The site on MaoC domain protein dehydratase, from Actinomycetes, posed a mixed chemical problem. An exposed strand offered backbone groups for hydrogen bonding, while the neighbouring helices presented nonpolar side chains among serines and glutamates. An 83-residue minibinder had to match both surfaces with a single fold.

Target sequence: MSDWWEQAVGRSATLERTFTAEDLAEYRSLSGDTTEDPAGGESVPEPLIAGLFSTLLGTDLPGNGTMYLKQEMRFLGRAKPGETVRAEVTVTAVRPEKALVDLDTVAKVGDRVVCEGKALVMAPQYGHR

Starting binder sequence: MRIIKVDREELKKEAEKASPIIREIALAILRDPGSDAEEVIEEARRFLREKPSPSDREVLVRLMVMYPKFGEAILDVLKERRQ

Computed backbone of the complex, before any changes:
């Protein structure tokens, strides 16, 4: 049996993105957020890092057809322009009768944790059980 | 340490308080969260013809988090404006 729900827990997917100073400037222009990094340099705005998880959820795991319900993210560090952020989502639990998927989310630069969190999504494309 | 929470139902609620253009964009995306880049870009162009309020910007950021292709389209439009 190769039911998506039966094989889901423990699966993971990753995405790497390197943000540029131009990306940061464009985000700040859009959002109106001009907050300076207290550490004396530019840092990648948290919503841009958060978007990496949403990309993974909607393209890779659970993938196309996924509906985002909730995300909670704790930002424990900062990424600088030019650094590569590696985002990972991991399925921790499923509720197939409601088509629900719980995932852990983590983003790092090298070994340095930038963000940890959890996501709740619905994956109706795999059917209800 | 900073915590960000995004909730689909709360986003719908906040979008009802946004300007008419941002409300229309948000509700369209929440109704059909598909990844059609061309459609998202057109909605982004509509947004950028308005002067967004602080509330509008907050809704926009949450949409960017939940629907990254919308965010990419907005950033692309901003690059065009700088040229």
């Amino acid at each position: 049996m190769s039911d998506w729900w039966e094989q889901a827990v423990g699966r993971s997917a990753t995405l790497e993105r390197t943000f540029t100073a131009e990306d940061l400037a464009e985000y700040r222009s859009l959002s109106g957020d001009t907050t300076e990094d207290p550490a004396g340099g530019e840092s990648v705005p948290e919503p841009l890092i958060a978007g990496l998880f949403s990309t993974l959820l909607g393209t890779d795991l659970p993938g196309n057809g996924t509906m985002y319900l909730k995300q909670e993210m704790r930002f424990l560090g900062r990424a600088k322009p030019g650094e590569t952020v590696r985002a990972e989502v991991t399925v921790t639990a499923v509720r197939p009768e409601k088509a629900l998927v719980d995932l852990d989310t983590v983003a790092k630069v090298g070994d340095r944790v930038v963000c940890e969190g959890k996501a709740l999504v619905m994956a109706p494309q795999y059917g209800h059980r | 340490m900073r915590i960000i929470k995004v909730d689909r139902e709360e986003l719908k609620k906040e979008a009802e308080k946004a300007s008419p253009i941002i409300r229309e964009i948000a509700l369209a995306i929440l109704r059909d969260p598909g990844s059609d880049a061309e459609e998202v870009i057109e909605e982004a162009r509509r947004f950028l013809r308005e002067k967004p309020s602080p509330s509008d910007r907050e809704v926009l950021v949450r949409l960017m988090v939940m629907y990254p292709k919308f965010g990419e389209a907005i950033l692309d439009v901003l690059k065009e404006r700088r040229q």

All structures and binding effects described here were predicted by computation, not measured in a laboratory.

In the starting model, the binder's N-terminal strand paired with the target strand from L69 to F75, and its fourth and fifth helices lay against the target's helices. Each variant was made from the best binder so far, the incumbent, and compared with it. Every replacement was in the binder.

## Variant 1: I3N and V65I

For this binder, I3N with V65I was predicted to be roughly binding-neutral. I3 had rested against target R74, which asparagine only grazed. In helix 4, isoleucine retained valine's contacts with target P47 and A50 and its backbone hydrogen bond to S54. The starting design remained the incumbent.

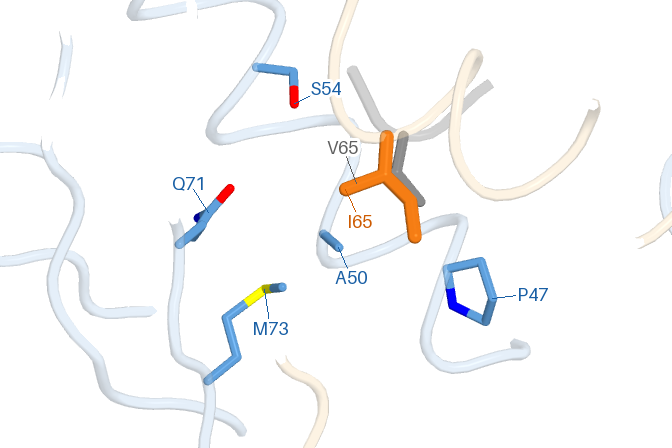
V65I is shown near target P47, A50 and S54, with the old side chain gray, the new one orange and target residues blue. The close-ups each come from a single predicted structure, whose polar contacts are dashed; some don't hold up in repeat predictions, and the text doesn't count them.

## Variant 2: V6L

In predicted binding, V6L left the binder about on par with the incumbent. Leucine preserved the backbone pairing with target Q71 and reached target M73, but the added contact brought no clear benefit, and the replacement was set aside.

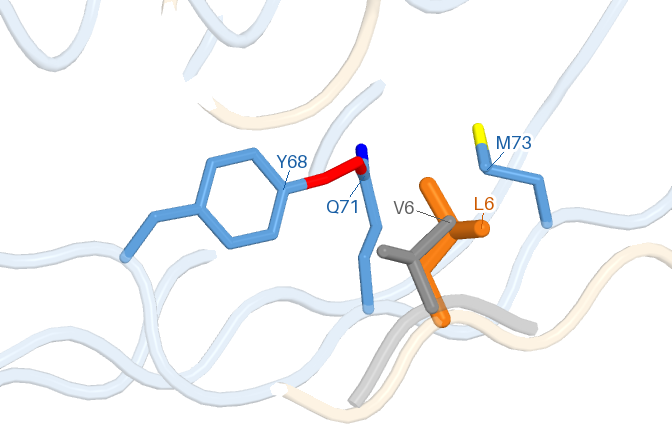
V6L is shown with target Y68, Q71 and M73.

## Variant 3: R2N and L60M

Under R2N and L60M, the modelled interface became neither appreciably stronger nor weaker. Asparagine maintained the backbone pairing with target F75 and added a hydrogen bond to target E46. Methionine merely brushed target L30, with which binder L78 lost contact. Neither replacement was kept.

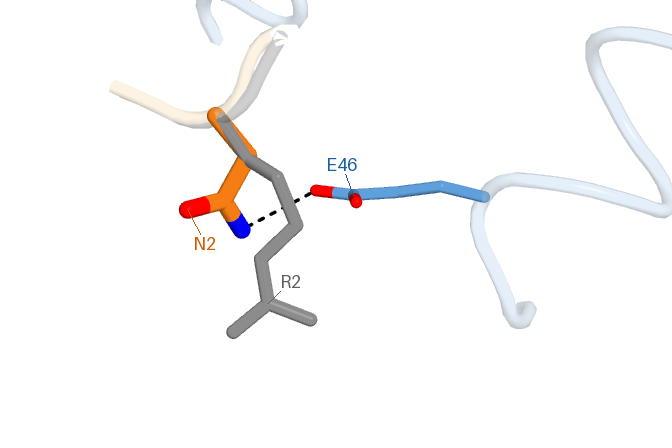
R2N is shown beside target E46.

## Variant 4: I4M and L78V

Following I4M and L78V, the complex was predicted to be more stable. Methionine retained isoleucine's contacts with target E46, M73 and F75 and extended to P47, while valine touched target E26 and L30 as leucine had. The longer, flexible methionine may have fitted better between the target's strand and helix, although neither replacement was tested alone. Both were carried forward.

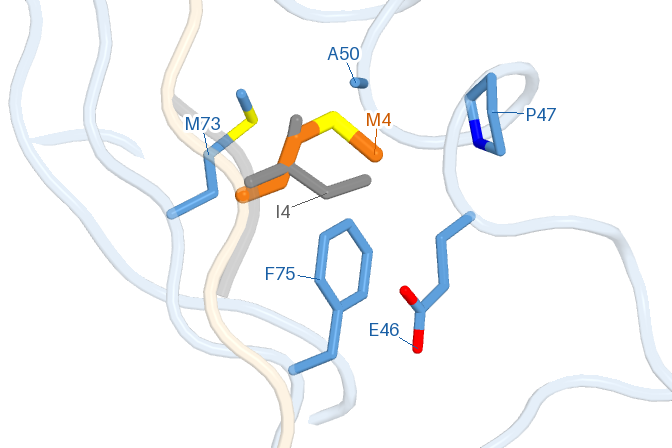
I4M is shown among target E46, P47, M73 and F75.

## Variant 5: L48F and L75F

For this binder, L48F with L75F was expected to hinder binding. Position 48 still touched target L30, but the ring at position 75 left target E26 for target L48. Binder R57 lost its hydrogen bond to target S29, and binder R82 exchanged contact with target A25 for a salt bridge to E26. The bulkier rings may have displaced the binder's helices.

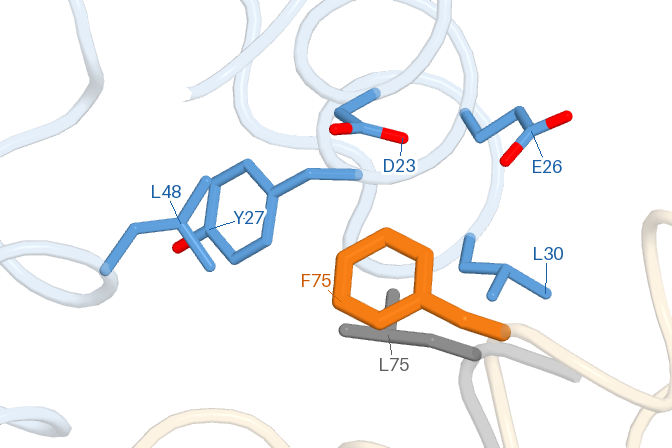
L75F is shown with target E26, Y27, L30 and L48.

## Variant 6: R82S

In computed binding, R82S made the binder inferior to the incumbent. This helix 5 arginine had laid its long side chain across target A25 and E26 and formed a salt bridge with E22. Serine, short and uncharged, made no lasting contact, which probably explained the loss.

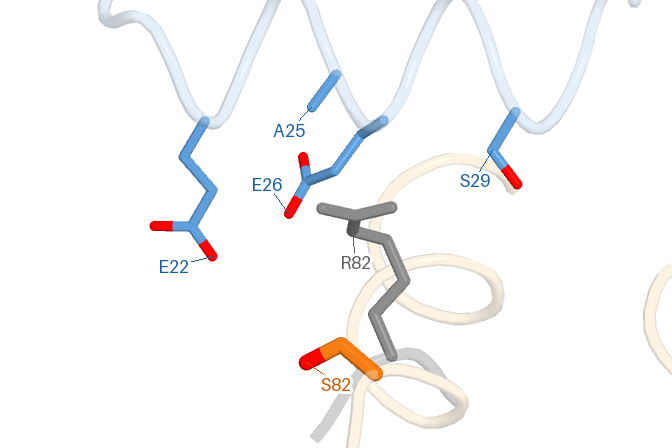
R82S is shown with target E22, A25 and E26.

## Variant 7: M4V and R57N

Under M4V and R57N, the predicted interface became far weaker. Valine kept the strand pairing but no longer reached target E46 or P47. R57 had donated hydrogen bonds to the backbone of target S29 and L30, whereas asparagine only skimmed target S31. Both replacements shortened a side chain, and either could have been responsible.

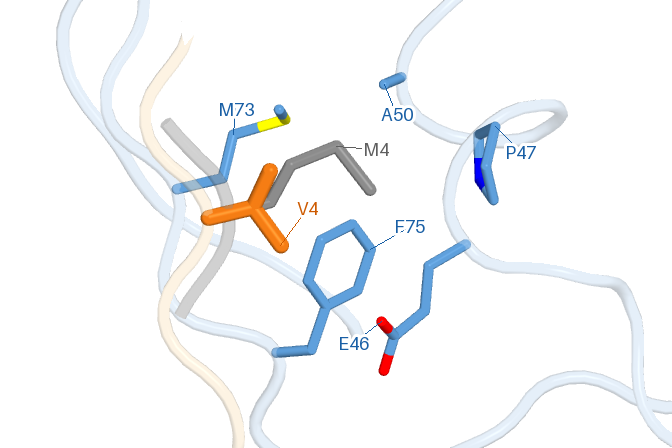
M4V is shown among target E46, P47, M73 and F75.

## Variant 8: V6L

Following V6L, the complex was computed to be more stable. Leucine kept valine's contact with target Y68 and its backbone pairing with Q71, and added nonpolar packing against M73. Binder M64 also gained contact with target P47.

The same replacement had been neutral in variant 2, before I4M and L78V. Because binder M4 also touched target M73, the methionine and leucine may have packed better as a pair. V6L joined the incumbent.

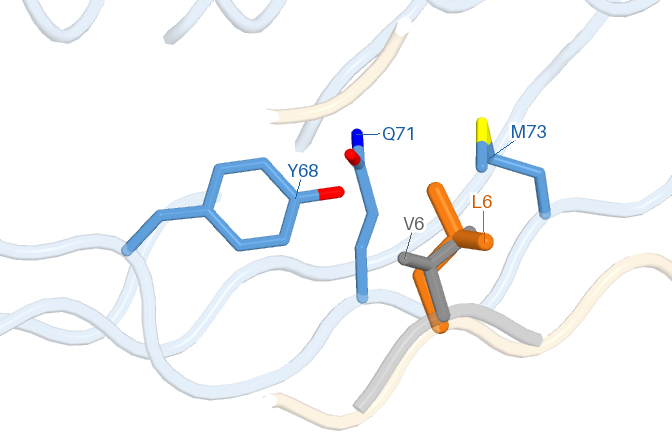
V6L is shown beside target Y68, Q71 and M73.

## Variant 9: R57Y and L75F

For this binder, R57Y with L75F was predicted to hinder binding severely. The phenylalanine spread across target E26, Y27, L30 and L48, and the tyrosine lay against target L30, S31 and G32, but arginine's hydrogen bonds to the target backbone disappeared. Carbonyls at the end of a helix suit a positively charged donor, and the added packing may have been a poor substitute.

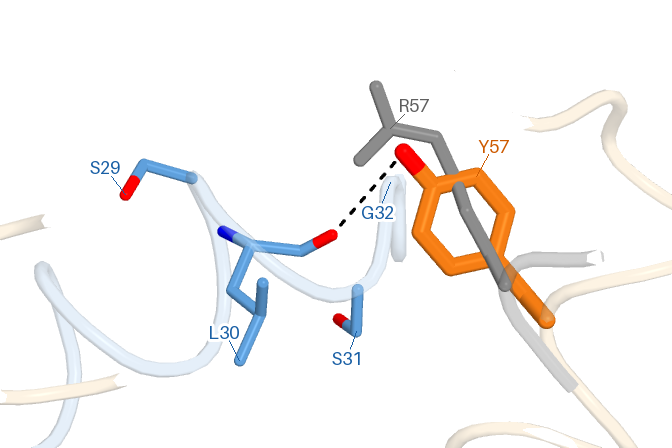
R57Y is shown with target S29, L30, S31 and G32.

## Variant 10: R2N and E72K

In terms of predicted binding, R2N with E72K made the binder superior to the incumbent. Asparagine exchanged arginine's salt bridge to target E46 for a hydrogen bond and preserved the backbone pairing with target F75. Binder position 72 had no persistent target contact before or after.

A shorter side chain may have cost less to immobilize, or the charge reversal may have suited the acidic target surface. The contacts did not settle the matter, and R2N had brought no gain alongside L60M. Both R2N and E72K were carried forward.

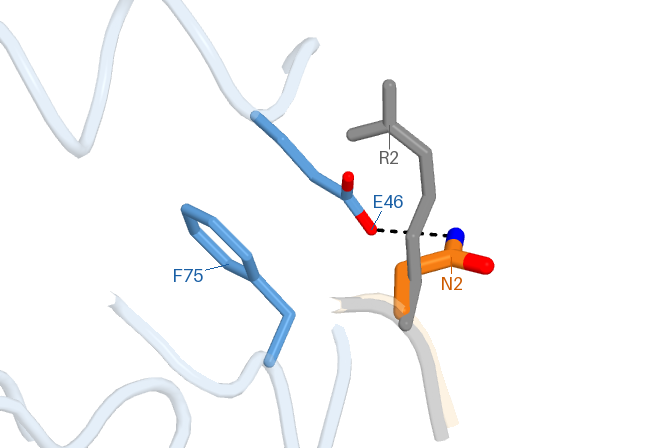
R2N is shown with target E46 and F75.

## Variant 11: V65I

Under V65I, the modelled interface became weaker. Position 65 kept its contacts with target P47, A50 and S54, but binder L6 lost target Y68 and M73 while settling against Q71, and binder M64 lost target P47. The extra bulk probably disturbed packing that had not yet formed in variant 1, where V65I was tolerated.

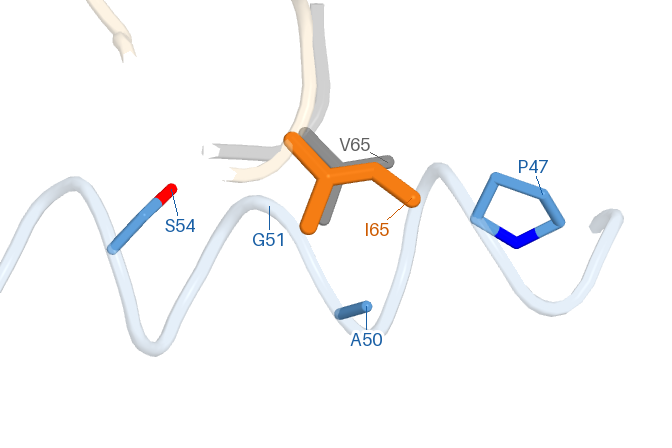
V65I is shown with target P47, A50, G51 and S54.

## Variant 12: I3V and K79R

Following I3V and K79R, the complex was expected to be less stable. Position 3 remained at the fringe of the interface, while the new arginine added a salt bridge to target E26. These contacts did not explain the decline.

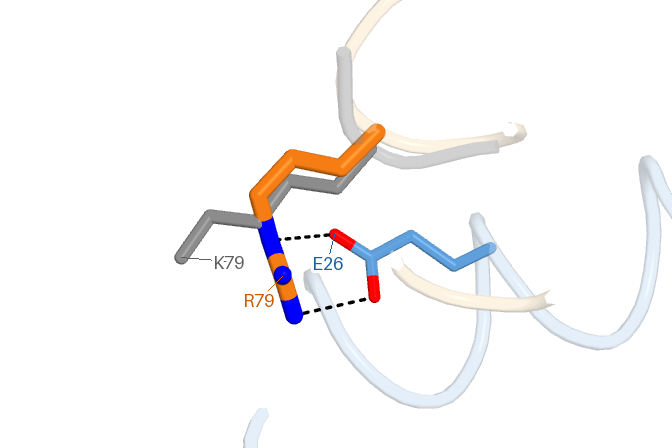
K79R is shown beside target E26.

## Variant 13: M64L and R82S

For this binder, M64L with R82S greatly hindered predicted binding. M64 had spanned target Y27, L30 and P47, but the shorter, branched leucine held none of them. Serine gave up the salt bridge to target E22, and binder L6 lost target Y68. Both replacements plausibly contributed.

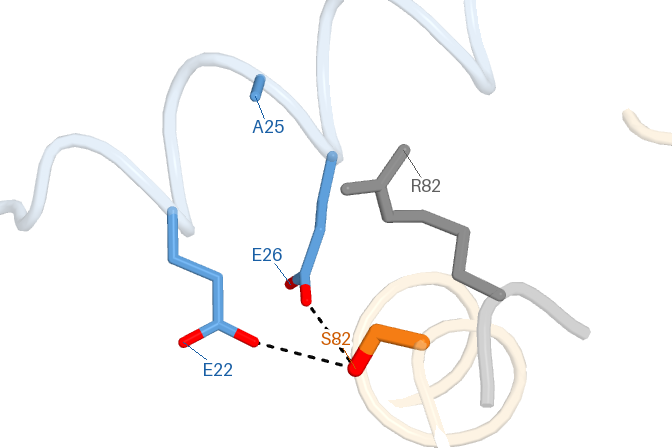
R82S is shown near target E22, A25 and E26.

## Variant 14: R82S

In modelled binding, R82S alone made the binder far inferior to the incumbent. Arginine's contacts vanished as in variant 6, but now binder V78 and K79 also lost target E26, and binder M64 lost target P47. This suggested that R82 helped hold the end of helix 5 against the target.

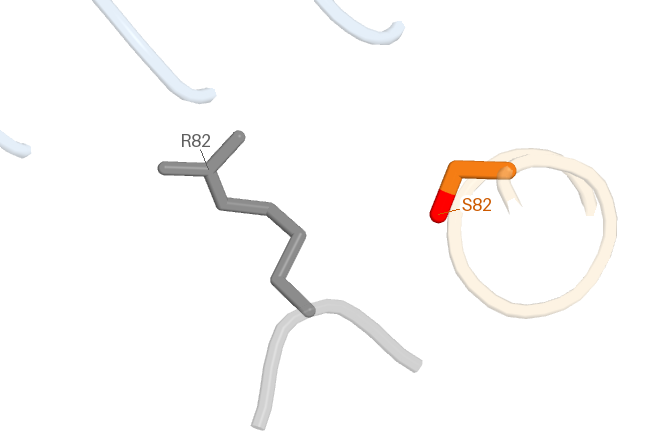
R82S is shown with the old binder laid onto the new pose and no target residue near enough to draw.

## Variant 15: K79R and R82S

Under K79R and R82S, the computed interface became far weaker. R79 formed a salt bridge with target E26, while position 82 again lost target E22, A25 and E26. An arginine one helical turn away apparently could not stand in for R82.

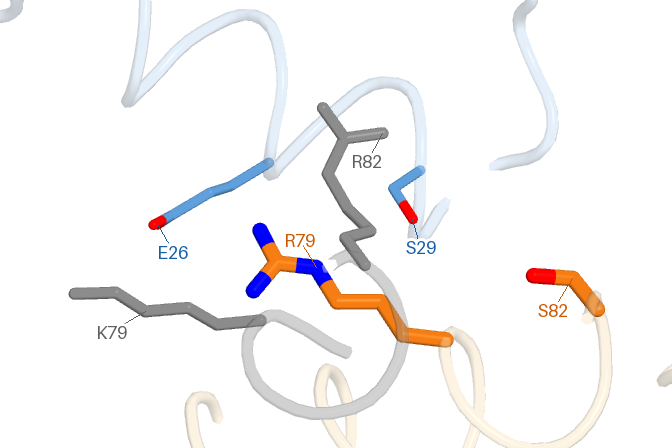
R82S and K79R are shown near target E26 and S29, with the old binder laid onto the new pose.

## Variant 16: R57H and M66L

Following R57H and M66L, the complex was predicted to be much less stable. In the incumbent, R57 had hydrogen-bonded to target S29 and L30, and M66 had leaned on target Y68. The variant could not be placed reliably, so its contacts were unknown, although histidine's shorter reach was a possible cause.

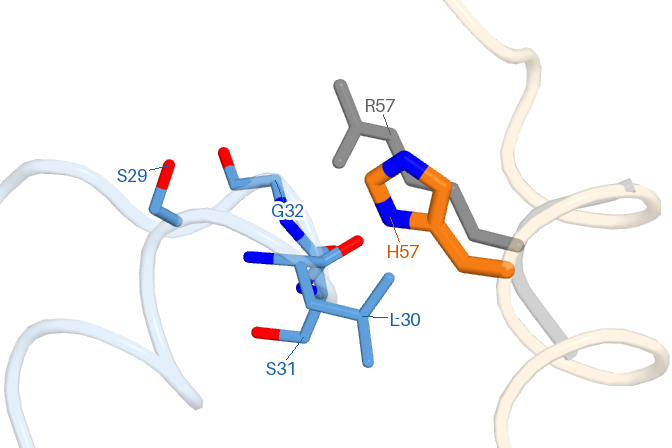
R57H is shown with target S29, L30, S31 and G32.

## Variant 17: M66Y and V78Y

For this binder, M66Y with V78Y was expected to hinder binding greatly. Y66 still met target Y68, but Y78 kept target L30 without valine's contact to E26. Binder L60, M64 and R82 lost target L30, P47 and A25, respectively, suggesting that one or both rings wedged the surfaces apart.

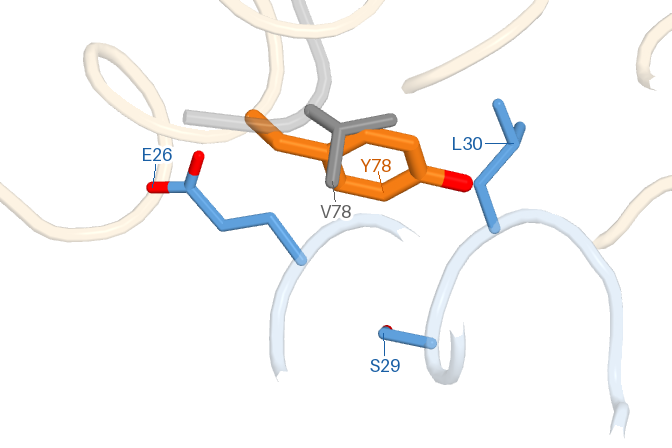
V78Y is shown with target E26, S29 and L30.

## Variant 18: E24A and V65I

In predicted binding, E24A with V65I left the binder far inferior to the incumbent. Position 24 did not engage the target in either form, and position 65 kept its partners. However, binder M64 lost target Y27 and P47, and binder V78 lost target E26, although binder K79 gained a salt bridge there. Crowding by isoleucine may have recurred, but the contacts did not reveal what E24A added.

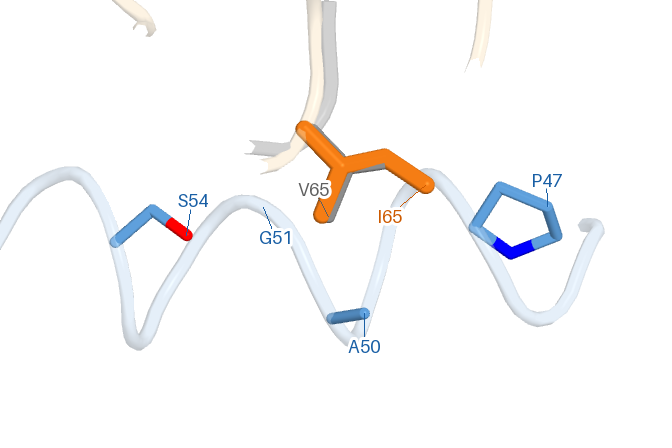
V65I is shown near target P47, A50, G51 and S54.

## Variant 19: D7I

Under D7I, the interface was predicted to become far weaker. Aspartate had lain against target K70, with which it formed a salt bridge in the starting design. No trustworthy bound arrangement emerged for the variant, so the loss of a polar partner for that lysine remained a tentative explanation.

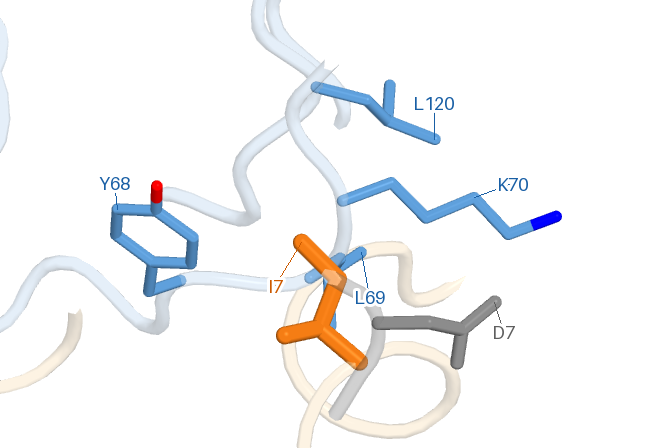
D7I is shown near target Y68, L69, K70 and L120, with the variant laid onto the earlier design's pose.

## The resulting design

The best design was variant 10, which carried R2N, I4M, V6L, E72K and L78V. It was predicted to bind far better than the starting design, and its interface was modelled with confidence.

Final binder sequence: MNIMKLDREELKKEAEKASPIIREIALAILRDPGSDAEEVIEEARRFLREKPSPSDREVLVRLMVMYPKFGKAILDVVKERRQ

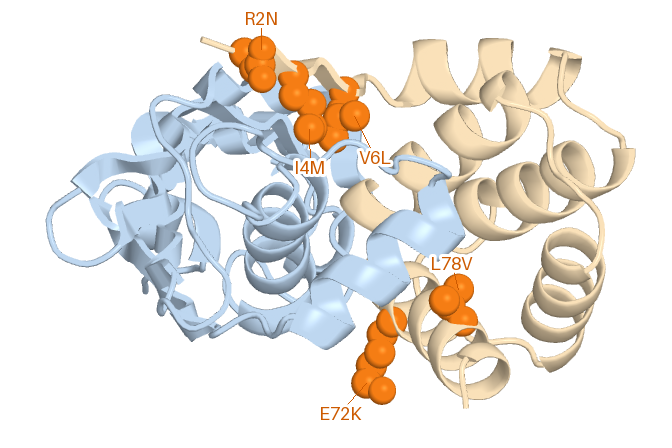
The final complex is shown with the target pale blue, the binder pale orange and side chains that differ from the start as orange spheres.

The predictions favored a binder strand paired with the target's strand, with methionine at position 4 and leucine at 6 packed around target M73, and aspartate at 7 beside target K70. Asparagine at 2, facing target E46, was favored in combination with lysine at binder position 72.

On the binder's helices, they favored flexible methionine at 64 across target Y27, L30 and P47, with compact valines at 65 and 78. Long, positive side chains flanked this nonpolar patch: R57 at the backbone of target S29 and L30, and R82 at target E22. The evidence was firmest for positions 6, 7, 65 and 82, which were replaced singly.

The changes to avoid, by these predictions, were shortening either arginine or the methionines at 4 and 64, making position 7 nonpolar, and enlarging V65 once its surroundings were closely packed. Variants with new aromatic rings on the helices all fared worse, and an added salt bridge to target E26 never came with better predicted binding.